Researcher: The target is the flagellar protein FlbD.

Target sequence: MILLTKRNHEKFLVNHLQIEHIECIPESKITMMNHDYYLVRESVEEIIDKIAVYNAKVQDIHREISVTDKR

Starting minibinder: GEEEEEEEALEELAVLLDIMIFGGRYRSPILRRRFRRIFRSLPPSSQRIASEALQEVLRENGLPPAPPDGDPLGAMEEEMEQLAEHLRRRASQ

In silico complex, binder last:
């Protein structure tokens, strides 16, 4: 899940695995698989970067926990 | 500053939710303790962001939210356990 900003500056977490597609009109519009949508202040490029950073963090935490749980 | 620290904490909570629920690690005492510490460090507005995100994942899975007891951390822990149990049952089918 990634943290994004609505047009009214409200922060929210979105499950990026449920995103169907993202459009630039001219603001970013995120359409979910259930047909809900969000208008967000982040650019499409910023959203893609947040997803990449999130995935890296998940991998880092998985590695950390595997070492700790063996103890 | 302060806003950036809150965003980083929310992002870490989101990662912990992912690992505990979808990674099958919801019973890890280390992860539960880390989740509780970070959640309790957040202001109520940021706690609400995390709670709403988890409730959305429950809805995506056809599960009801936990009853509000006035303890947002306890409600989230019940919801995480319910969701993790649900996903484990689906994986065994």
């Amino acid at each position: 899940m990634i943290l994004l900003t609505k047009r009214n500056h409200e922060k929210f977490l979105v499950n990026h695995l449920q995103i169907e597609h993202i459009e630039c009109i001219p603001e970013s519009k995120i359409t979910m698989m259930n047909h809900d949508y969000y208008l967000v202040r982040e650019s499409v490029e910023e959203i893609i970067d947040k997803i990449a950073v999130y995935n890296a963090k998940v991998q880092d935490i998985h590695r950390e926990i595997s070492v700790t749980d063996k103890r | 500053g302060e806003e950036e620290e809150e965003e980083e904490a929310l992002e870490e909570l989101a990662v912990l939710l992912d690992i505990m629920i979808f990674g099958g690690r919801y019973r890890s005492p280390i992860l539960r303790r880390r989740f509780r510490r970070i959640f309790r460090s957040l202001p109520p507005s940021s706690q609400r962001i995390a709670s709403e995100a988890l409730q959305e994942v429950l809805r995506e899975n056809g599960l009801p939210p936990a009853p509000p007891d006035g303890d947002p951390l306890g409600a989230m822990e019940e919801e995480m356990e319910q969701l993790a149990e649900h996903l484990r049952r689906r994986a065994s089918q």

Modeller: Every structure and outcome here is a computed prediction, with nothing measured.

Researcher: The first variant makes two binder swaps, I19->V and E56->T. I19, in helix 1, rests against target V58, I61 and H62, while E56, in helix 3, lies near target D36. Does the pair improve binding, or is it a liability?

Modeller: It improves predicted binding, so this becomes the parent sequence. V19 keeps all three partners, and T56 has no lasting contact. Binder D18 gains target V58, while binder E11 loses its salt bridge to K57. Removing the repulsion between two acids may help, though neither swap is tested alone.

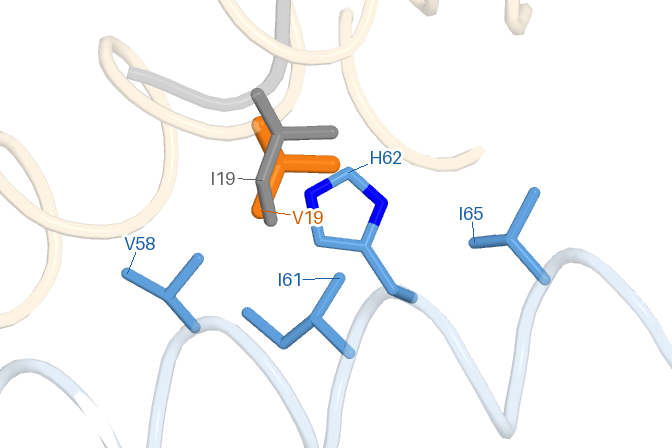
I19->V beside target V58, I61, H62 and I65, with the old side chain gray, the new one orange and target residues blue. In every panel, a dashed line is a polar contact in that particular model; the discussion ignores those that don't recur across predictions.

Researcher: In helix 1, A14 touches target M1 and L13, and D18 hydrogen-bonds to Y54 while leaning on it and V58. Is the version with A14->I and D18->F a better binder than the parent sequence?

Modeller: No, it's predicted to be far poorer. I14 keeps only L13, and F18 just grazes Y54. Binder L17, V19 and I49 each lose a partner too. The added bulk may hold the helix away, and phenylalanine cannot supply the hydrogen bond.

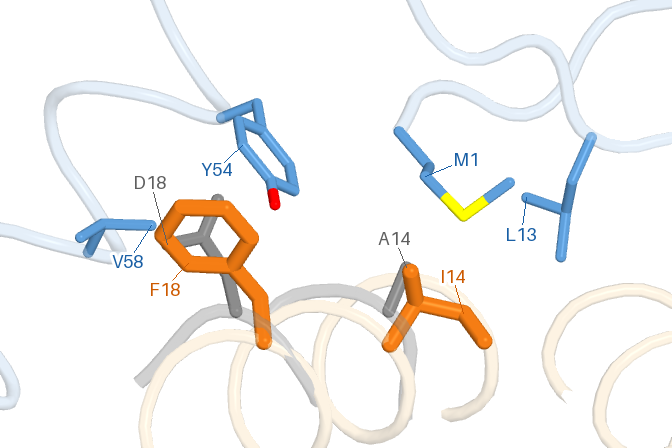
A14->I and D18->F with target M1, L13, Y54 and V58.

Researcher: Suppose the parent sequence acquires E11->L and D18->A. Binder E11 touches target L3 and forms a salt bridge with K50, and D18 bonds to Y54. Which way would binding move?

Modeller: Downward, by prediction. L11 lies against target Y54 and K57, and A18 hardly reaches Y54 or V58. Binder E3 and E8 form salt bridges to K11 and K57 respectively, but these apparently cannot replace the lost polar contacts.

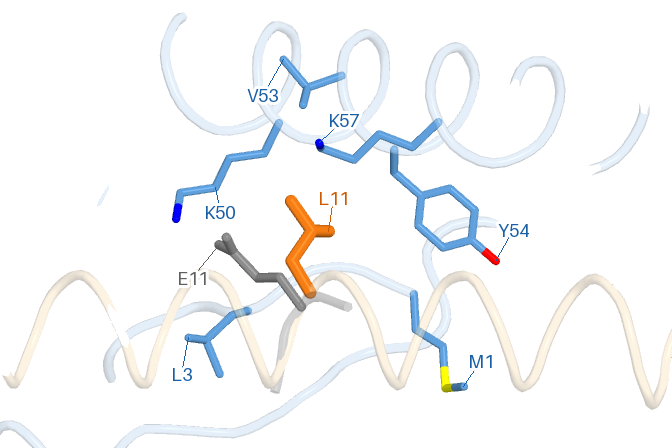
E11->L among target L3, K50, Y54 and K57.

Researcher: Binder V19 sits against target V58, I61 and H62. Does the V19->A variant bind less or more avidly than the parent sequence?

Modeller: Less avidly, as modelled. A19 only brushes I61 and H62. The binder's A14 backbone gains a hydrogen bond to Y54, but a lone methyl at 19 is probably too short to cover this largely hydrophobic patch.

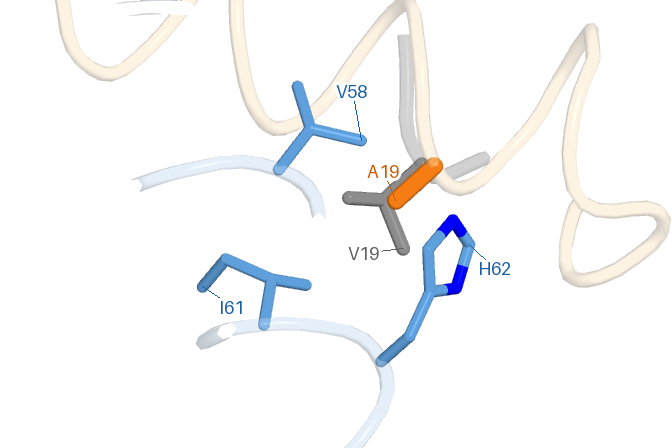
V19->A facing target V58, I61 and H62.

Researcher: Take V19->R at that same patch, plus I49->V in helix 3, where isoleucine contacts target strand residues K11, F12 and L13. Could these boost binding?

Modeller: No, they're expected to reduce it sharply. R19 keeps valine's partners and adds a hydrogen bond to H62, while V49 loses K11. Placing a charge among hydrophobic residues could be costly, as could thinner coverage of the strand.

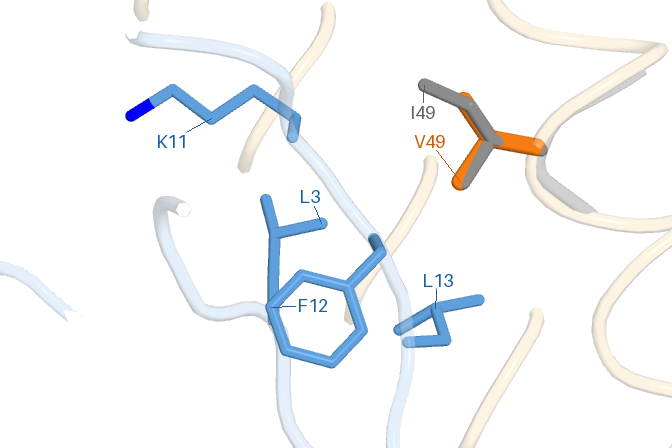
I49->V beside target L3, K11, F12 and L13.

Researcher: Next come V19->L, again at target V58, I61 and H62, and V57->F in helix 3, where valine scarcely reaches target M1. Are they an improvement or a liability?

Modeller: A large predicted liability. F57 reaches M1 and N15, but L19 holds only I61, and binder D18 loses V58 while bonding to the M1 backbone. Leucine branches farther out than valine and may fit poorly, though the ring at 57 could also be responsible.

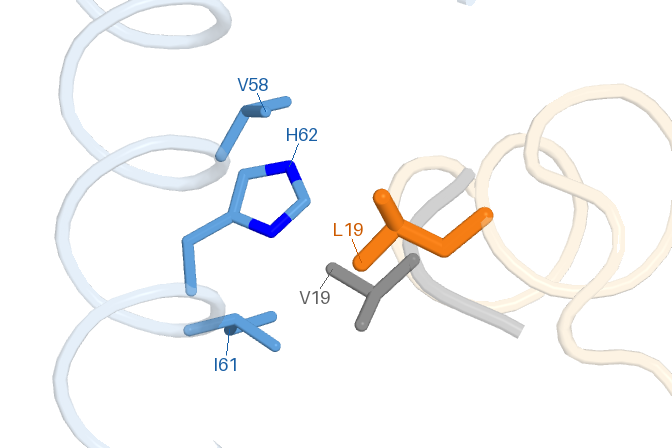
V19->L with target V58, I61 and H62.

Researcher: Binder L10, in helix 1, rests on target L3. Is the L10->Y version a better binder than the parent sequence?

Modeller: No, it's computed to be much poorer. Y10 still meets L3, but binder E11 loses that residue, and binder I49 loses K11 and F12. The larger ring seems to disturb the neighbouring packing against the target's strands.

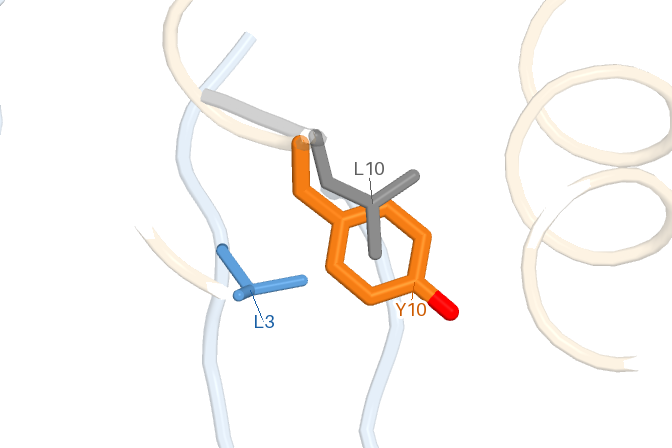
L10->Y next to target L3.

Researcher: Binder A53, in helix 3, touches target L13. If the parent sequence acquires A53->S, where does binding go?

Modeller: Downward, in the prediction. S53 still touches L13, so the contacts don't explain the drop. Possibly the hydroxyl gives up water beside the leucine without finding a partner.

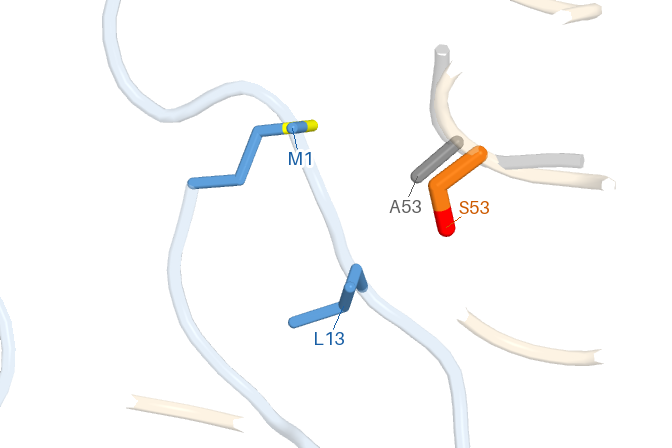
A53->S near target M1 and L13.

Researcher: D18->W replaces the binder aspartate that bonds to target Y54 and touches V58. Does this variant bind less or more avidly?

Modeller: Less avidly, by prediction. W18 lies against the target's L17, Y54 and V58, but the hydrogen bond is gone and binder V19 loses H62. Extra hydrophobic surface appears a poor substitute for a compact polar contact.

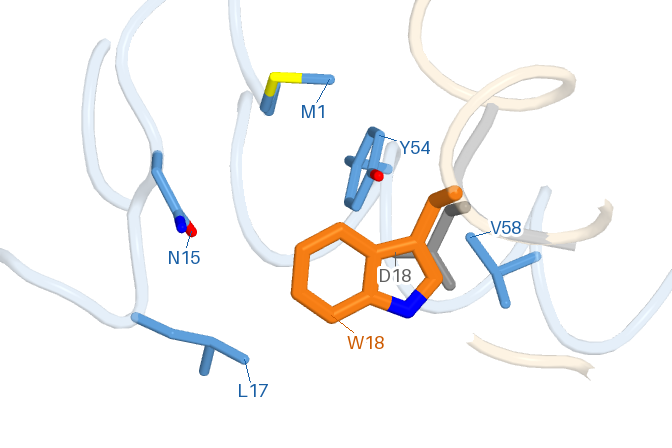
D18->W among target M1, N15, L17, Y54 and V58.

Researcher: In helix 2, binder L31 leans on target I65. Could L31->H boost binding?

Modeller: No, it's expected to reduce it. H31 keeps I65, while binder V19 loses V58. The polar imidazole is probably a worse match than leucine for an aliphatic partner.

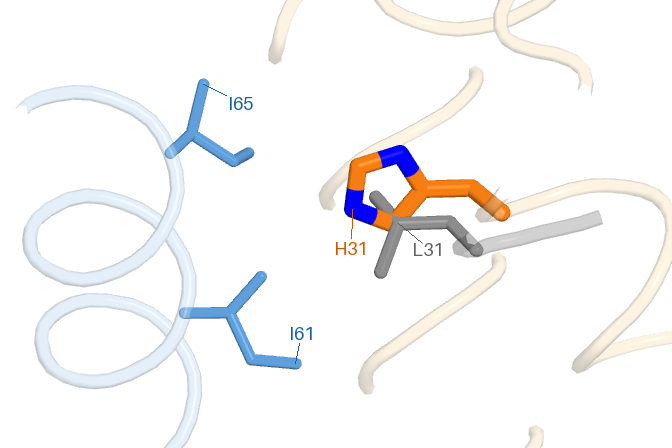
L31->H beside target I61 and I65.

Researcher: Binder I49 spans target K11, F12 and L13. Does I49->M improve binding, or is it a liability?

Modeller: It's a predicted liability. M49 keeps those partners, but binder L10 loses L3 and binder A14 loses L13. The longer, flexible methionine may unsettle how helix 1 sits alongside it.

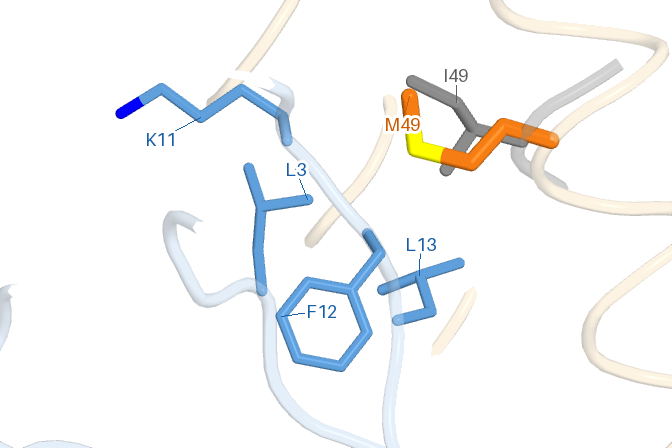
I49->M with target L3, K11, F12 and L13.

Researcher: D18->K and A53->R change the binder residues that meet target Y54 and V58, and L13, respectively. Is this version a better binder?

Modeller: No, it's predicted to be far poorer. No reliable bound arrangement emerges, so the new contacts are unknown. Long, positively charged side chains may be hard to accommodate at either site.

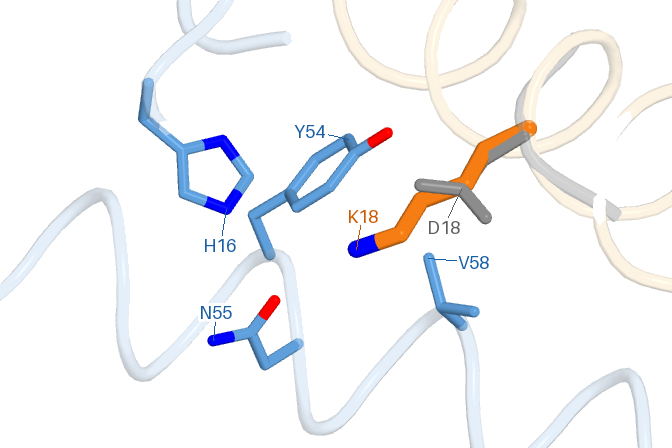
D18->K, with the variant overlaid on the parent sequence's pose, near target H16, Y54, N55 and V58.

Researcher: Binder V15 nestles among target Y54, K57, V58 and I61, a helical turn from V19 on V58, I61 and H62. With V15->I and V19->A, which way would binding move?

Modeller: Downward, as modelled. I15 keeps every partner except I61, and A19 only skims I61 and H62. V19->A is unfavourable alone, and enlarging its neighbour apparently fails to compensate.

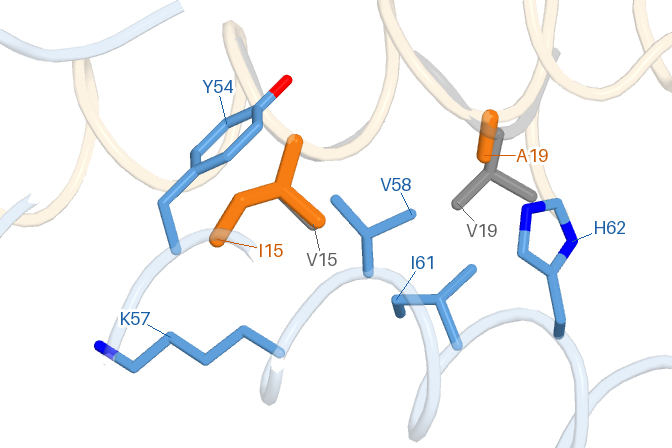
V15->I and V19->A against target Y54, K57, V58, I61 and H62.

Researcher: Binder L17, in helix 1, touches target M1, and A53 touches L13. Does the variant with L17->Y and A53->L bind less or more avidly?

Modeller: Less avidly, by computation. Y17 keeps M1, and L53 reaches both M1 and L13, but binder A14 loses L13. Leucine may crowd that shared spot, although the tyrosine's part can't be separated out.

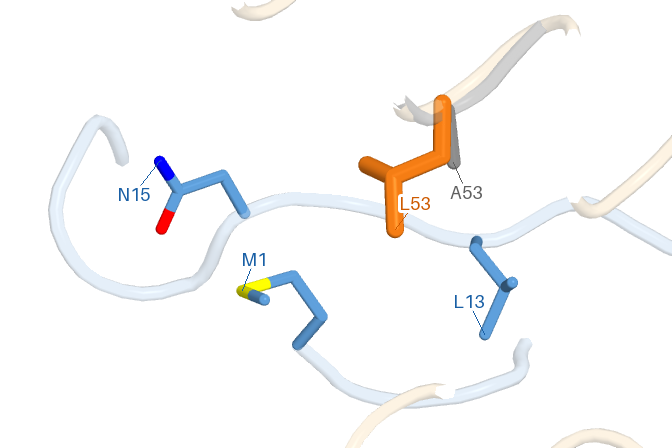
A53->L beside target M1, L13 and N15.

Researcher: V19->A and I49->A shorten the binder residues lying on target V58, I61 and H62, and on K11, F12 and L13. Could they boost binding?

Modeller: No, predicted binding falls steeply. A19 has only a glancing contact with I61 and H62, and A49 with L13. The drop exceeds that of V19->A alone, suggesting that isoleucine's coverage of the strand matters too.

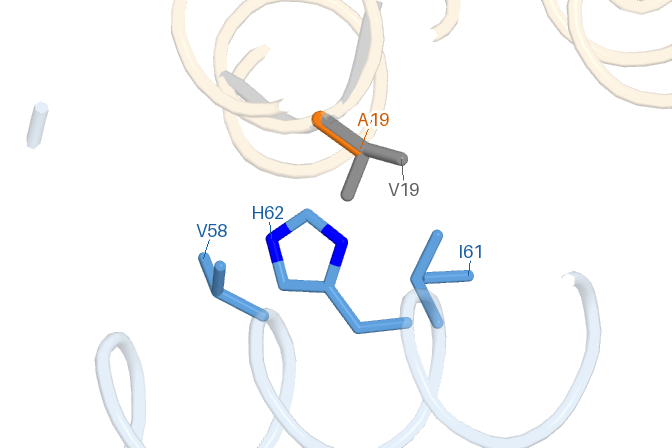
V19->A near target V58, I61 and H62.

Researcher: Binder V57 is just within reach of target M1. Is V57->L an improvement or a liability?

Modeller: It improves predicted binding and joins the parent sequence. L57 settles against M1 and N15, binder A53 gains M1, and binder E60 hydrogen-bonds to N15. Leucine's extra length probably closes a gap. Phenylalanine reaches the same partners, but its effect is entangled with that of V19->L.

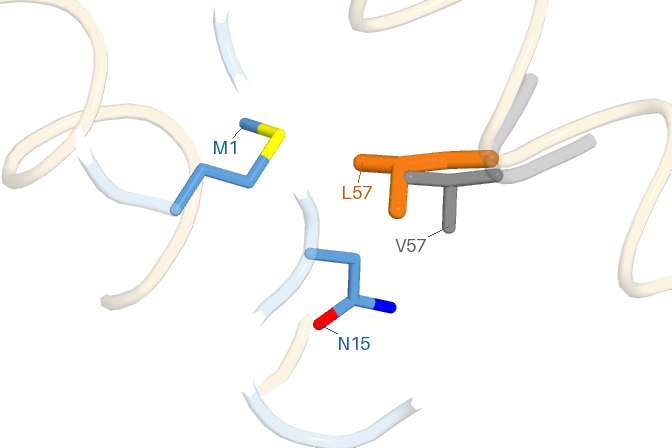
V57->L with target M1 and N15.

Researcher: Binder loop residue R25 touches target I65 and forms a salt bridge with D69, while I49 covers K11, F12 and L13. Is the version with R25->K and I49->M better than the new parent sequence?

Modeller: No, it's a poorer binder in the prediction. K25 makes no stable contact. M49 keeps its partners, but binder A14 again loses L13. Lysine may hold D69 less readily than arginine does, though I49->M alone could explain the decline.

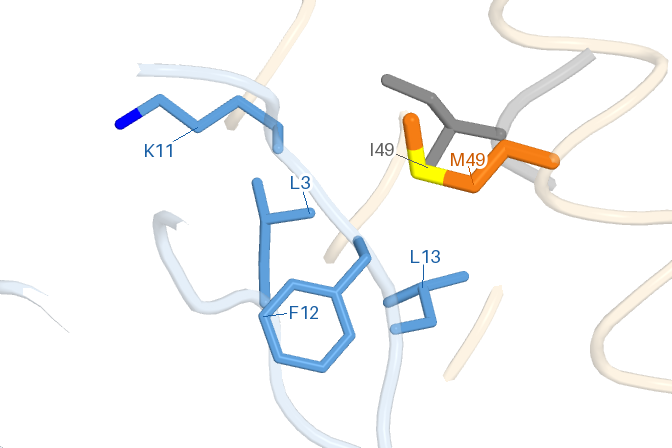
I49->M facing target L3, K11, F12 and L13.

Researcher: Suppose the parent sequence acquires G1->S and L10->I. G1, at the binder's N-terminus, has no consistent target contact, and L10 rests on target L3. Which way would binding move?

Modeller: Upward, by prediction, and both swaps are kept. S1 still has no regular partner, while I10 touches both L3 and L13. Isoleucine's shape plausibly suits these two strand residues, though a contribution from serine can't be excluded.

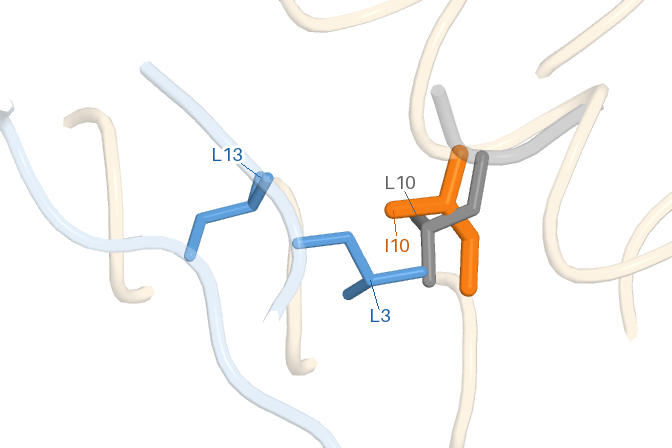
L10->I beside target L3 and L13.

Researcher: Which design comes out best overall?

Modeller: The one carrying G1->S, L10->I, I19->V, E56->T and V57->L. It's predicted to bind far better than the starting design, with a confidently modelled interface.

Final sequence: SEEEEEEEAIEELAVLLDVMIFGGRYRSPILRRRFRRIFRSLPPSSQRIASEALQTLLRENGLPPAPPDGDPLGAMEEEMEQLAEHLRRRASQ

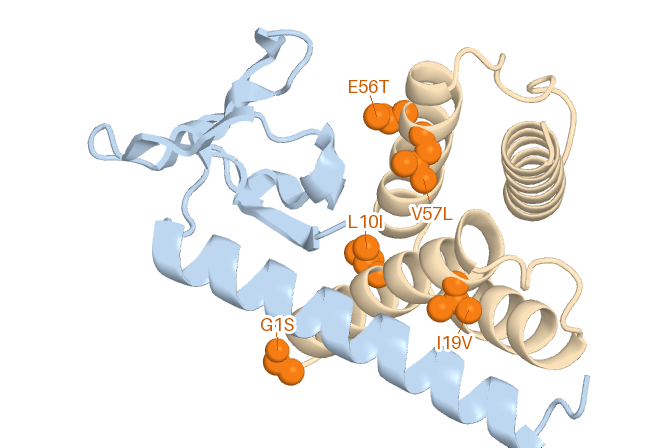
The whole final complex, with the target pale blue, the binder pale orange and side chains that differ from the start as orange spheres.

Researcher: What does this target want from a binder?

Modeller: The predictions favor closely sized aliphatic side chains on two surfaces. On the target's N-terminal strands and loops, binder I10 covers L3 and L13, I49 spans K11 to L13, and L17 and L57 meet M1. Alanines at binder positions 14 and 53 sit against M1 and L13. Along the target's helix, binder V15 and V19 cover the face from Y54 to H62, and I30 and L31 meet I65.

The favored polar contacts include binder D18 bonding to Y54, where no replacement tried does better, and E60 bonding to N15. Binder E7, E11, R25 and R34 pair with target K11, K50, D69 and E64 respectively, though none is tested alone. A neutral residue at binder position 56 may avoid repelling target D36.

In the binder, the predictions argue against tyrosine at 10, tryptophan at 18, alanine at 19, methionine at 49, and polar residues at 31 or 53. Paired swaps also cast doubt on leucine or arginine at 19, shortening 49, and adding bulk at 14 or 53.